Mutating a minibinder against a Camellia sinensis agglutinin domain-containing protein

The target is an agglutinin domain-containing protein from Camellia sinensis, possibly just one domain of it.

Target sequence: MSSGVGETVLFKSVFTDKYVRPINKRTPPNDPKNERLLADGKGGTHMCLVKPHTGIDMFHIKSQETNKYWQVKSARDGWITADADANSDDGTLFDIEYFVAPVTTATAGTTTTVRLRHHYLQRYVCLCKDGDDLCLRALSDSIDKDSKDVFVCEKFQ

Starting binder: MSELFRRELFDAGNPGSLRARVARAFEEKGIDFDPDAVAGLDDAAIDAFLDRHADLLTDEERRKLFMGLSYLAVYLERQRAAAQ

All structures and binding effects here are computed estimates that experiments would need to confirm.

Trial 1. There is reason to expect that E8D leaves binding about as strong as in the starting design, which remains the reference (the best design so far). Neither acid makes steady contact with the target from helix 1. Elsewhere, binder R6 meets target Q122 and binder R21 hydrogen-bonds to target Y120, without evident benefit.

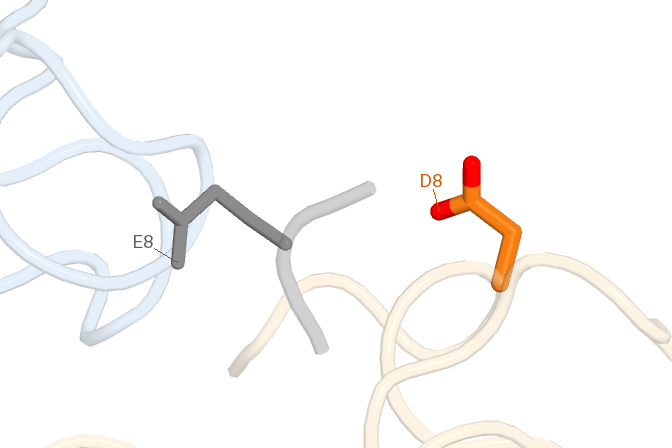
E8D, with the old binder laid onto the new pose and no target residue close enough to draw; close-ups show old side chains in gray, new ones in orange and target residues in blue. Dashes in these pictures mark polar contacts in a single prediction; the description keeps to bonds found in a majority of the models.

Trial 2. The short version for G40L: worse predicted binding. The binder's loop glycine grazes target R76, whereas leucine makes no steady contact. The loop may depend on glycine's flexibility, so this is a position to watch. The reference stays.

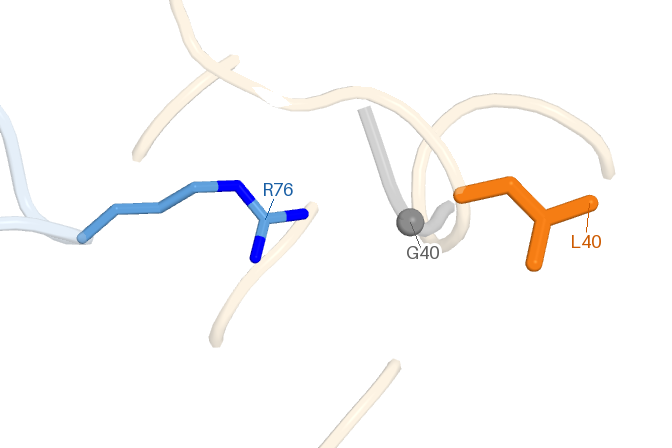
G40L, with target R76.

Trial 3. Introduce Y71D/E77Y and the prediction is a steep decline in binding, with no reliable pose. In the reference, Y71 of helix 4 hydrogen-bonds to the target's V72 backbone and lies against A75, H118, Y120 and L121, while binder E77 forms a salt bridge with target R76. Aspartate seems ill suited to that largely hydrophobic patch, and tyrosine cannot form a salt bridge. Either change could contribute, and neither is kept.

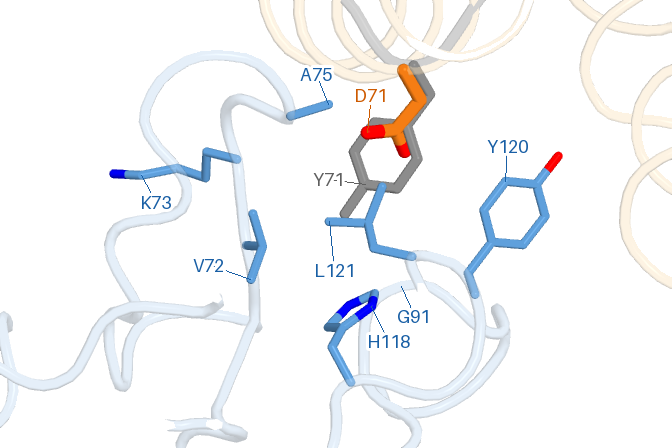
Y71D laid onto the earlier pose, with target V72, A75, H118, Y120 and L121.

Trial 4. F10Y/E77I yields a binder predicted to grip about as firmly as the reference, which stands. Binder F10 has no steady contact, but tyrosine rests against target Y120 and hydrogen-bonds to its backbone. Binder R21 also bonds to Y120. Meanwhile, isoleucine gives up the salt bridge to target R76, and binder M67 leaves target K73. Gains and losses may cancel.

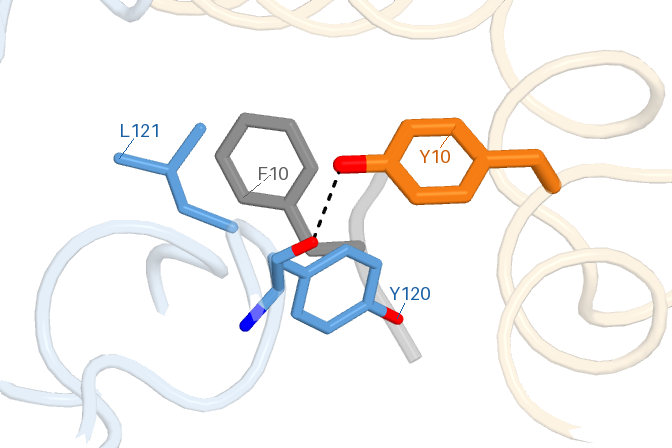
F10Y, with target Y120 and L121 and the old binder laid onto the new pose.

Trial 5. We can expect L18K/D43Q to make binding much weaker, and no dependable pose emerges. Binder L18, in helix 2, has no steady contact in the reference. Binder D43, in helix 3, hydrogen-bonds to target S74 but sits near the like-charged target D77. Removing that repulsion sounds helpful, yet glutamine might disturb the bond, or lysine might unsettle helix 2. Both are discarded.

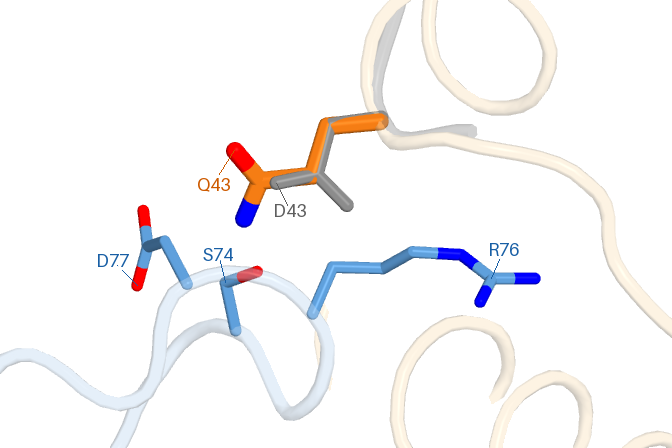
D43Q laid onto the earlier pose, with target S74, R76 and D77.

Trial 6. The short version for A12Y/Y71W: far worse predicted binding. No pose can be trusted, and the reference holds. The binder's loop residue A12 has no steady contact to lose, which casts suspicion on position 71 without settling it. Tryptophan is aromatic, but bulkier than tyrosine and without the hydroxyl that can reach the target's V72 backbone.

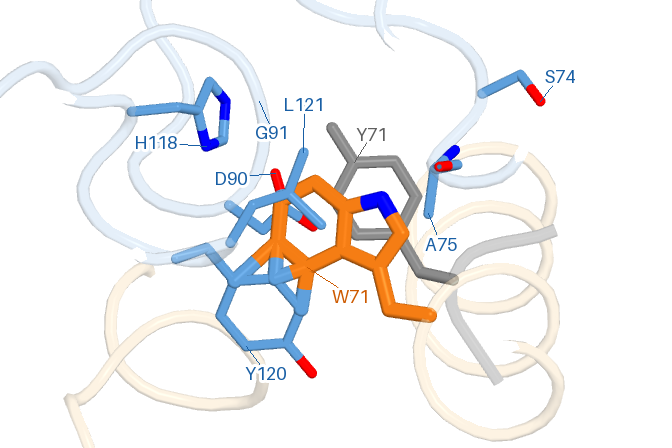
Y71W, with target A75, H118, Y120 and L121.

Trial 7. Introduce A73M/E77D and modelled binding declines sharply. Both sit in helix 4 near target R76. Aspartate preserves the salt bridge, and methionine only brushes R76, as alanine does. These contacts do not explain the drop, and the pair is not carried forward.

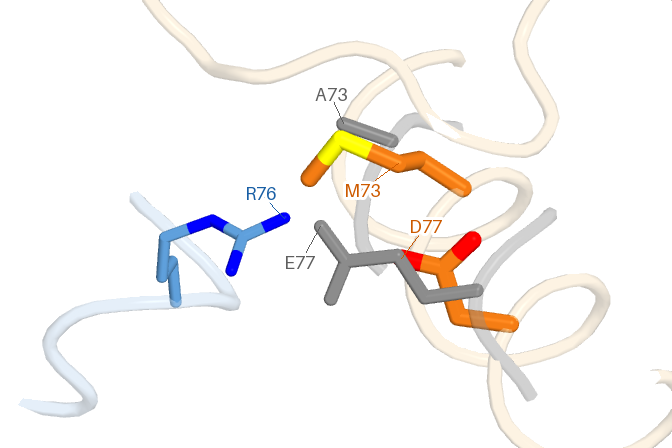
A73M/E77D, with target R76.

Trial 8. A73L yields a binder expected to grip far less firmly than the reference, which stays. Contact with target R76 is again marginal. Since this mutation comes alone, binder position 73 itself is sensitive. Together with trial 7, it suggests a need for a small side chain, though the contacts do not show why.

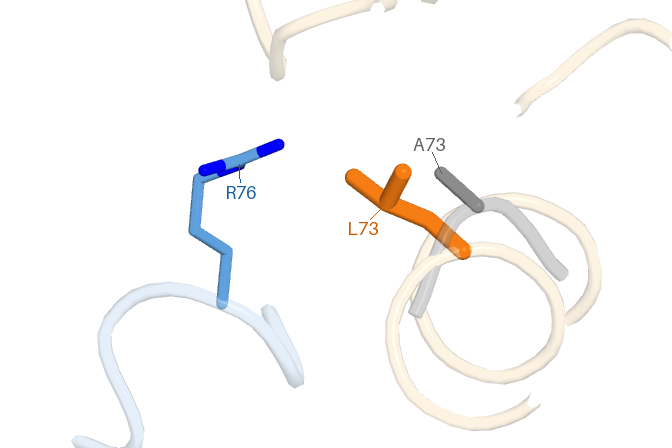
A73L, with target R76.

Trial 9. There is reason to expect that F10P/E77I weakens binding. The salt bridge to target R76 goes, and proline, like phenylalanine, makes no steady contact. The binder shifts, bringing its L18 against target Y120 and its D42 against R76. Trial 4 differs only at position 10, so tyrosine is favored over proline, which lacks the ring's hydroxyl and may distort helix 1. The reference is unchanged.

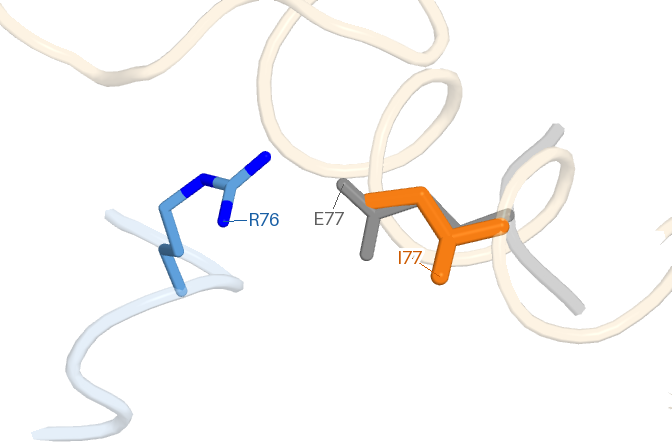
E77I, with target R76.

Trial 10. In short, D11V/F66H is predicted to bind worse. In helix 1, valine adds only a glancing contact with target D90, where aspartate has no steady partner. In helix 4, F66 rests on target S74, whereas the smaller, more polar histidine merely skims target K73. Lost packing is a possible cause, but is not isolated. Neither mutation is kept.

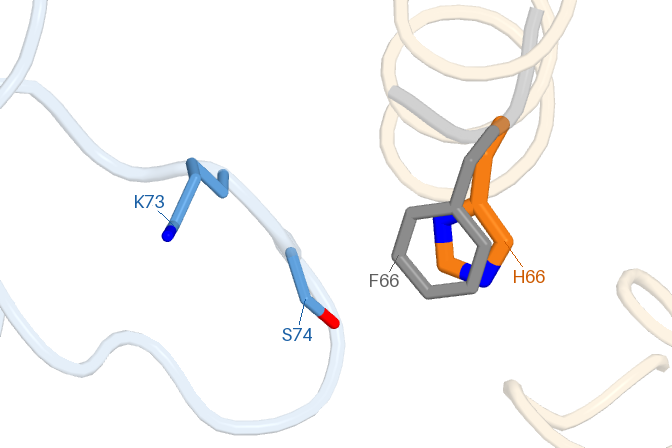
F66H, with target K73 and S74.

Trial 11. Introduce D11E/Y71Q and predicted binding falls steeply. Neither acid at binder position 11 engages the target. Glutamine at 71 still touches target L121 and hydrogen-bonds to target R123, but loses tyrosine's other partners. The pose moves, with binder V74 leaving target A75 and binder M67 reaching target Y120. A new hydrogen bond seems a poor trade for the ring, and the reference remains.

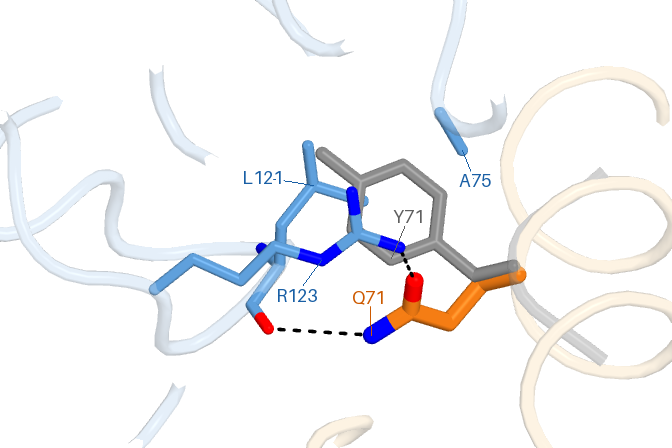
Y71Q, with target A75, L121 and R123 and the old binder laid onto the new pose.

Trial 12. G40E/M67D yields a binder predicted to hold on far less firmly, with no credible pose, and is set aside. It replaces the loop glycine beside target R76 and the helix 4 methionine that leans on target K73. Acids near these basic residues look attractive, but aspartate is short and lacks methionine's hydrophobic surface. Losing glycine, already costly in trial 2, may matter too.

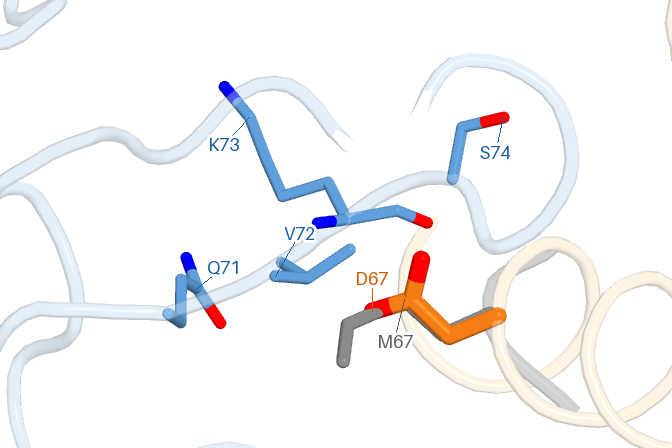
M67D laid onto the earlier pose, with target Q71, V72, K73 and S74.

Trial 13. We can expect L18Y/Y71L to make binding weaker. Leucine at 71 keeps contact with target A75, Y120 and L121, but loses H118 and the bond to the V72 backbone. In a shifted pose, binder Y18 newly bonds to target D90 and touches Y120, while binder K64 reaches target D89 and M67 reaches V72 and S74. Hydrophobic bulk may replace only part of Y71's role. The reference stands.

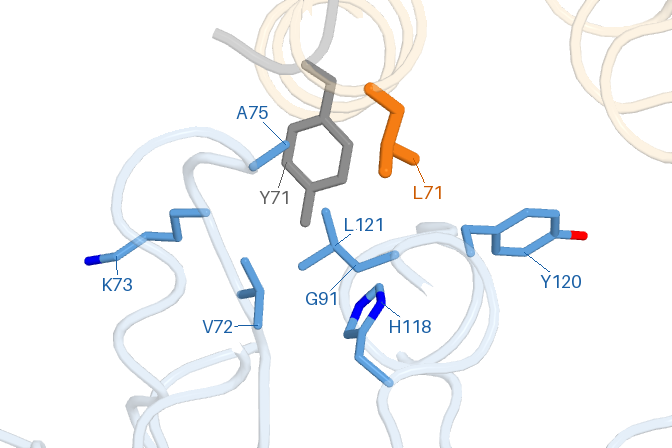
Y71L, with target V72, A75, H118, Y120 and L121.

Trial 14. The short version for F10Y/L41F: better predicted binding. Binder Y10 again rests on target Y120 and bonds to its backbone, this time with E77 intact. Loop residue 41 keeps its backbone hydrogen bond to target R76, and binder G40 gains one. Phenylalanine might settle the loop, but neither mutation is tested alone, so the credit belongs to the pair. This becomes the reference.

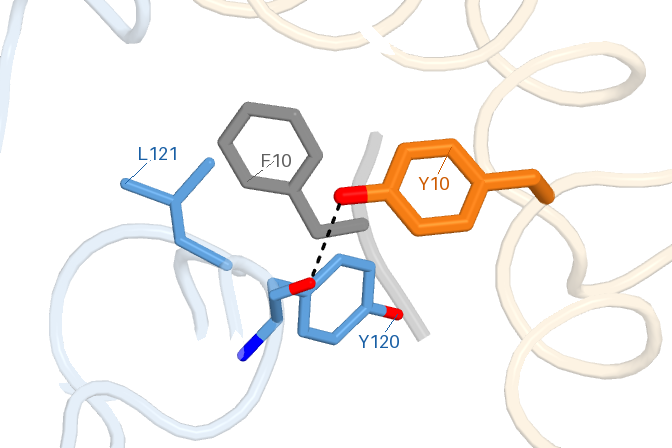
F10Y, with target Y120 and L121 and the old binder laid onto the new pose.

Trial 15. Introduce M67R and what you get is a predicted improvement in binding. Methionine lies against target K73, whereas arginine forms a salt bridge with target D90 and contacts G91. Its length and positive charge apparently suit this acidic spot, which may also bear on the aspartate in trial 12. The gain comes despite binder F66 losing contact with target S74. M67R joins F10Y/L41F in the reference.

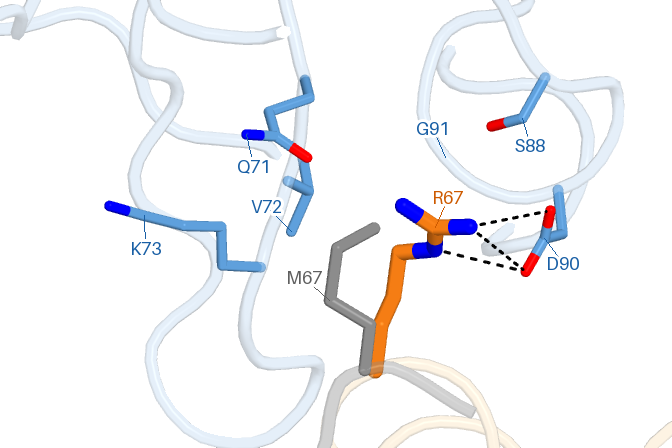
M67R, with target K73, D90 and G91.

Trial 16. G40Y yields a binder expected to grip far less firmly than the reference. Tyrosine loses glycine's light contact with target R76, and the pose shifts. Binder F66 regains target S74 and R67 pairs with target D89, but binder F5 leaves target H119 and Q122, and R6 also leaves Q122. Again the loop seems to need glycine, which is retained.

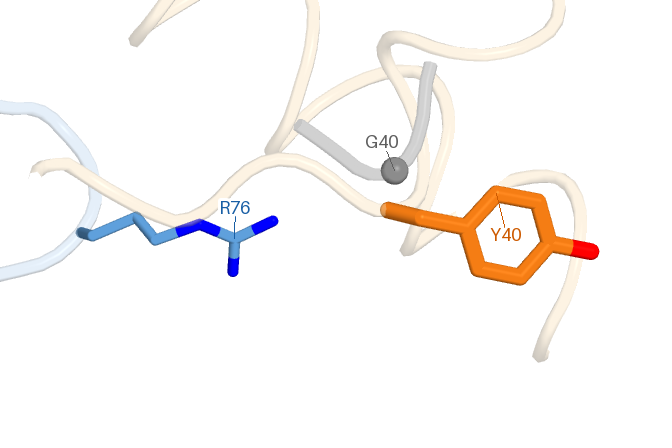
G40Y, with target R76.

Trial 17. There is reason to expect that L18Y makes binding much weaker. In this reference, binder L18 lightly touches target D90 and Y120. Tyrosine makes no steady contact, unlike in trial 13, and binder F5 and R6 lose their hold on the target's H119/Q122 patch. The larger ring may disturb how helix 1 sits, so leucine stays.

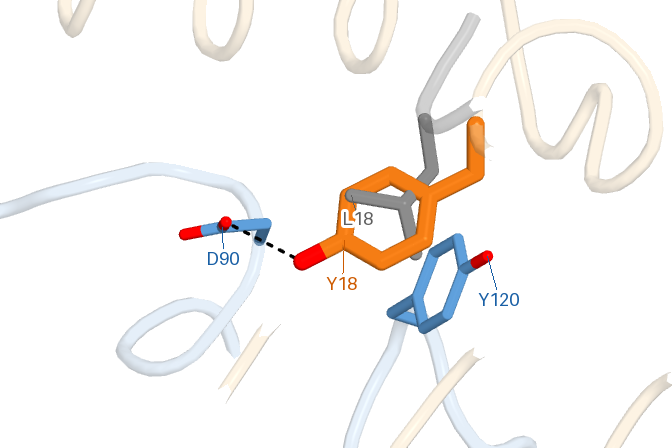
L18Y, with target D90 and Y120.

The best design is F10Y/L41F/M67R, from trial 15. It is predicted to bind far better than the starting design, and its interface is modelled with confidence.

Final binder: MSELFRRELYDAGNPGSLRARVARAFEEKGIDFDPDAVAGFDDAAIDAFLDRHADLLTDEERRKLFRGLSYLAVYLERQRAAAQ

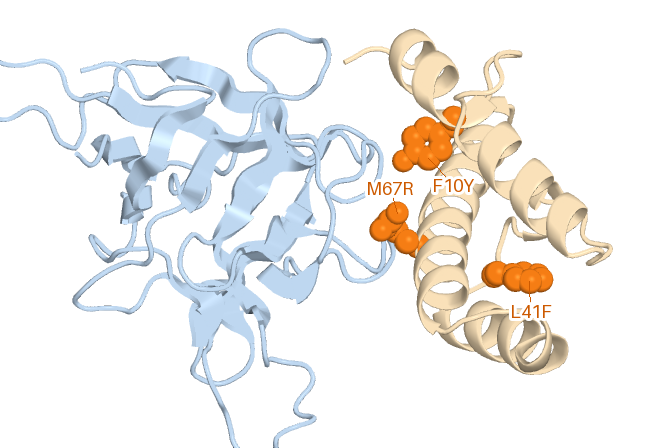
The final complex, with the target in pale blue, the binder in pale orange and the side chains that differ from the start as orange spheres.

The predictions favor tyrosine at binder position 71, where its ring covers target V72, A75, H118, Y120 and L121 and it hydrogen-bonds to H118 and the V72 backbone. Every design replacing it fares worse, though each carries a second mutation. They also favor tyrosine at 10, beside L9 on target Y120, with F5 against target H119 and Q122. Long, positive side chains suit the target's acids: binder R67 and R21 pair with D90, and R6 with D141.

Around target S74, A75 and R76, the favored design uses hydrogen bonds from D43, S70 and the F41 backbone, hydrophobic contact from V74, and a salt bridge from E77, although that bridge can be lost without net cost when Y10 comes with it. The predictions argue against replacing binder G40, enlarging A73, or putting tyrosine at 18 or proline at 10, and more tentatively against an acid at 67. Even positions that hardly touch this target can need a particular side chain.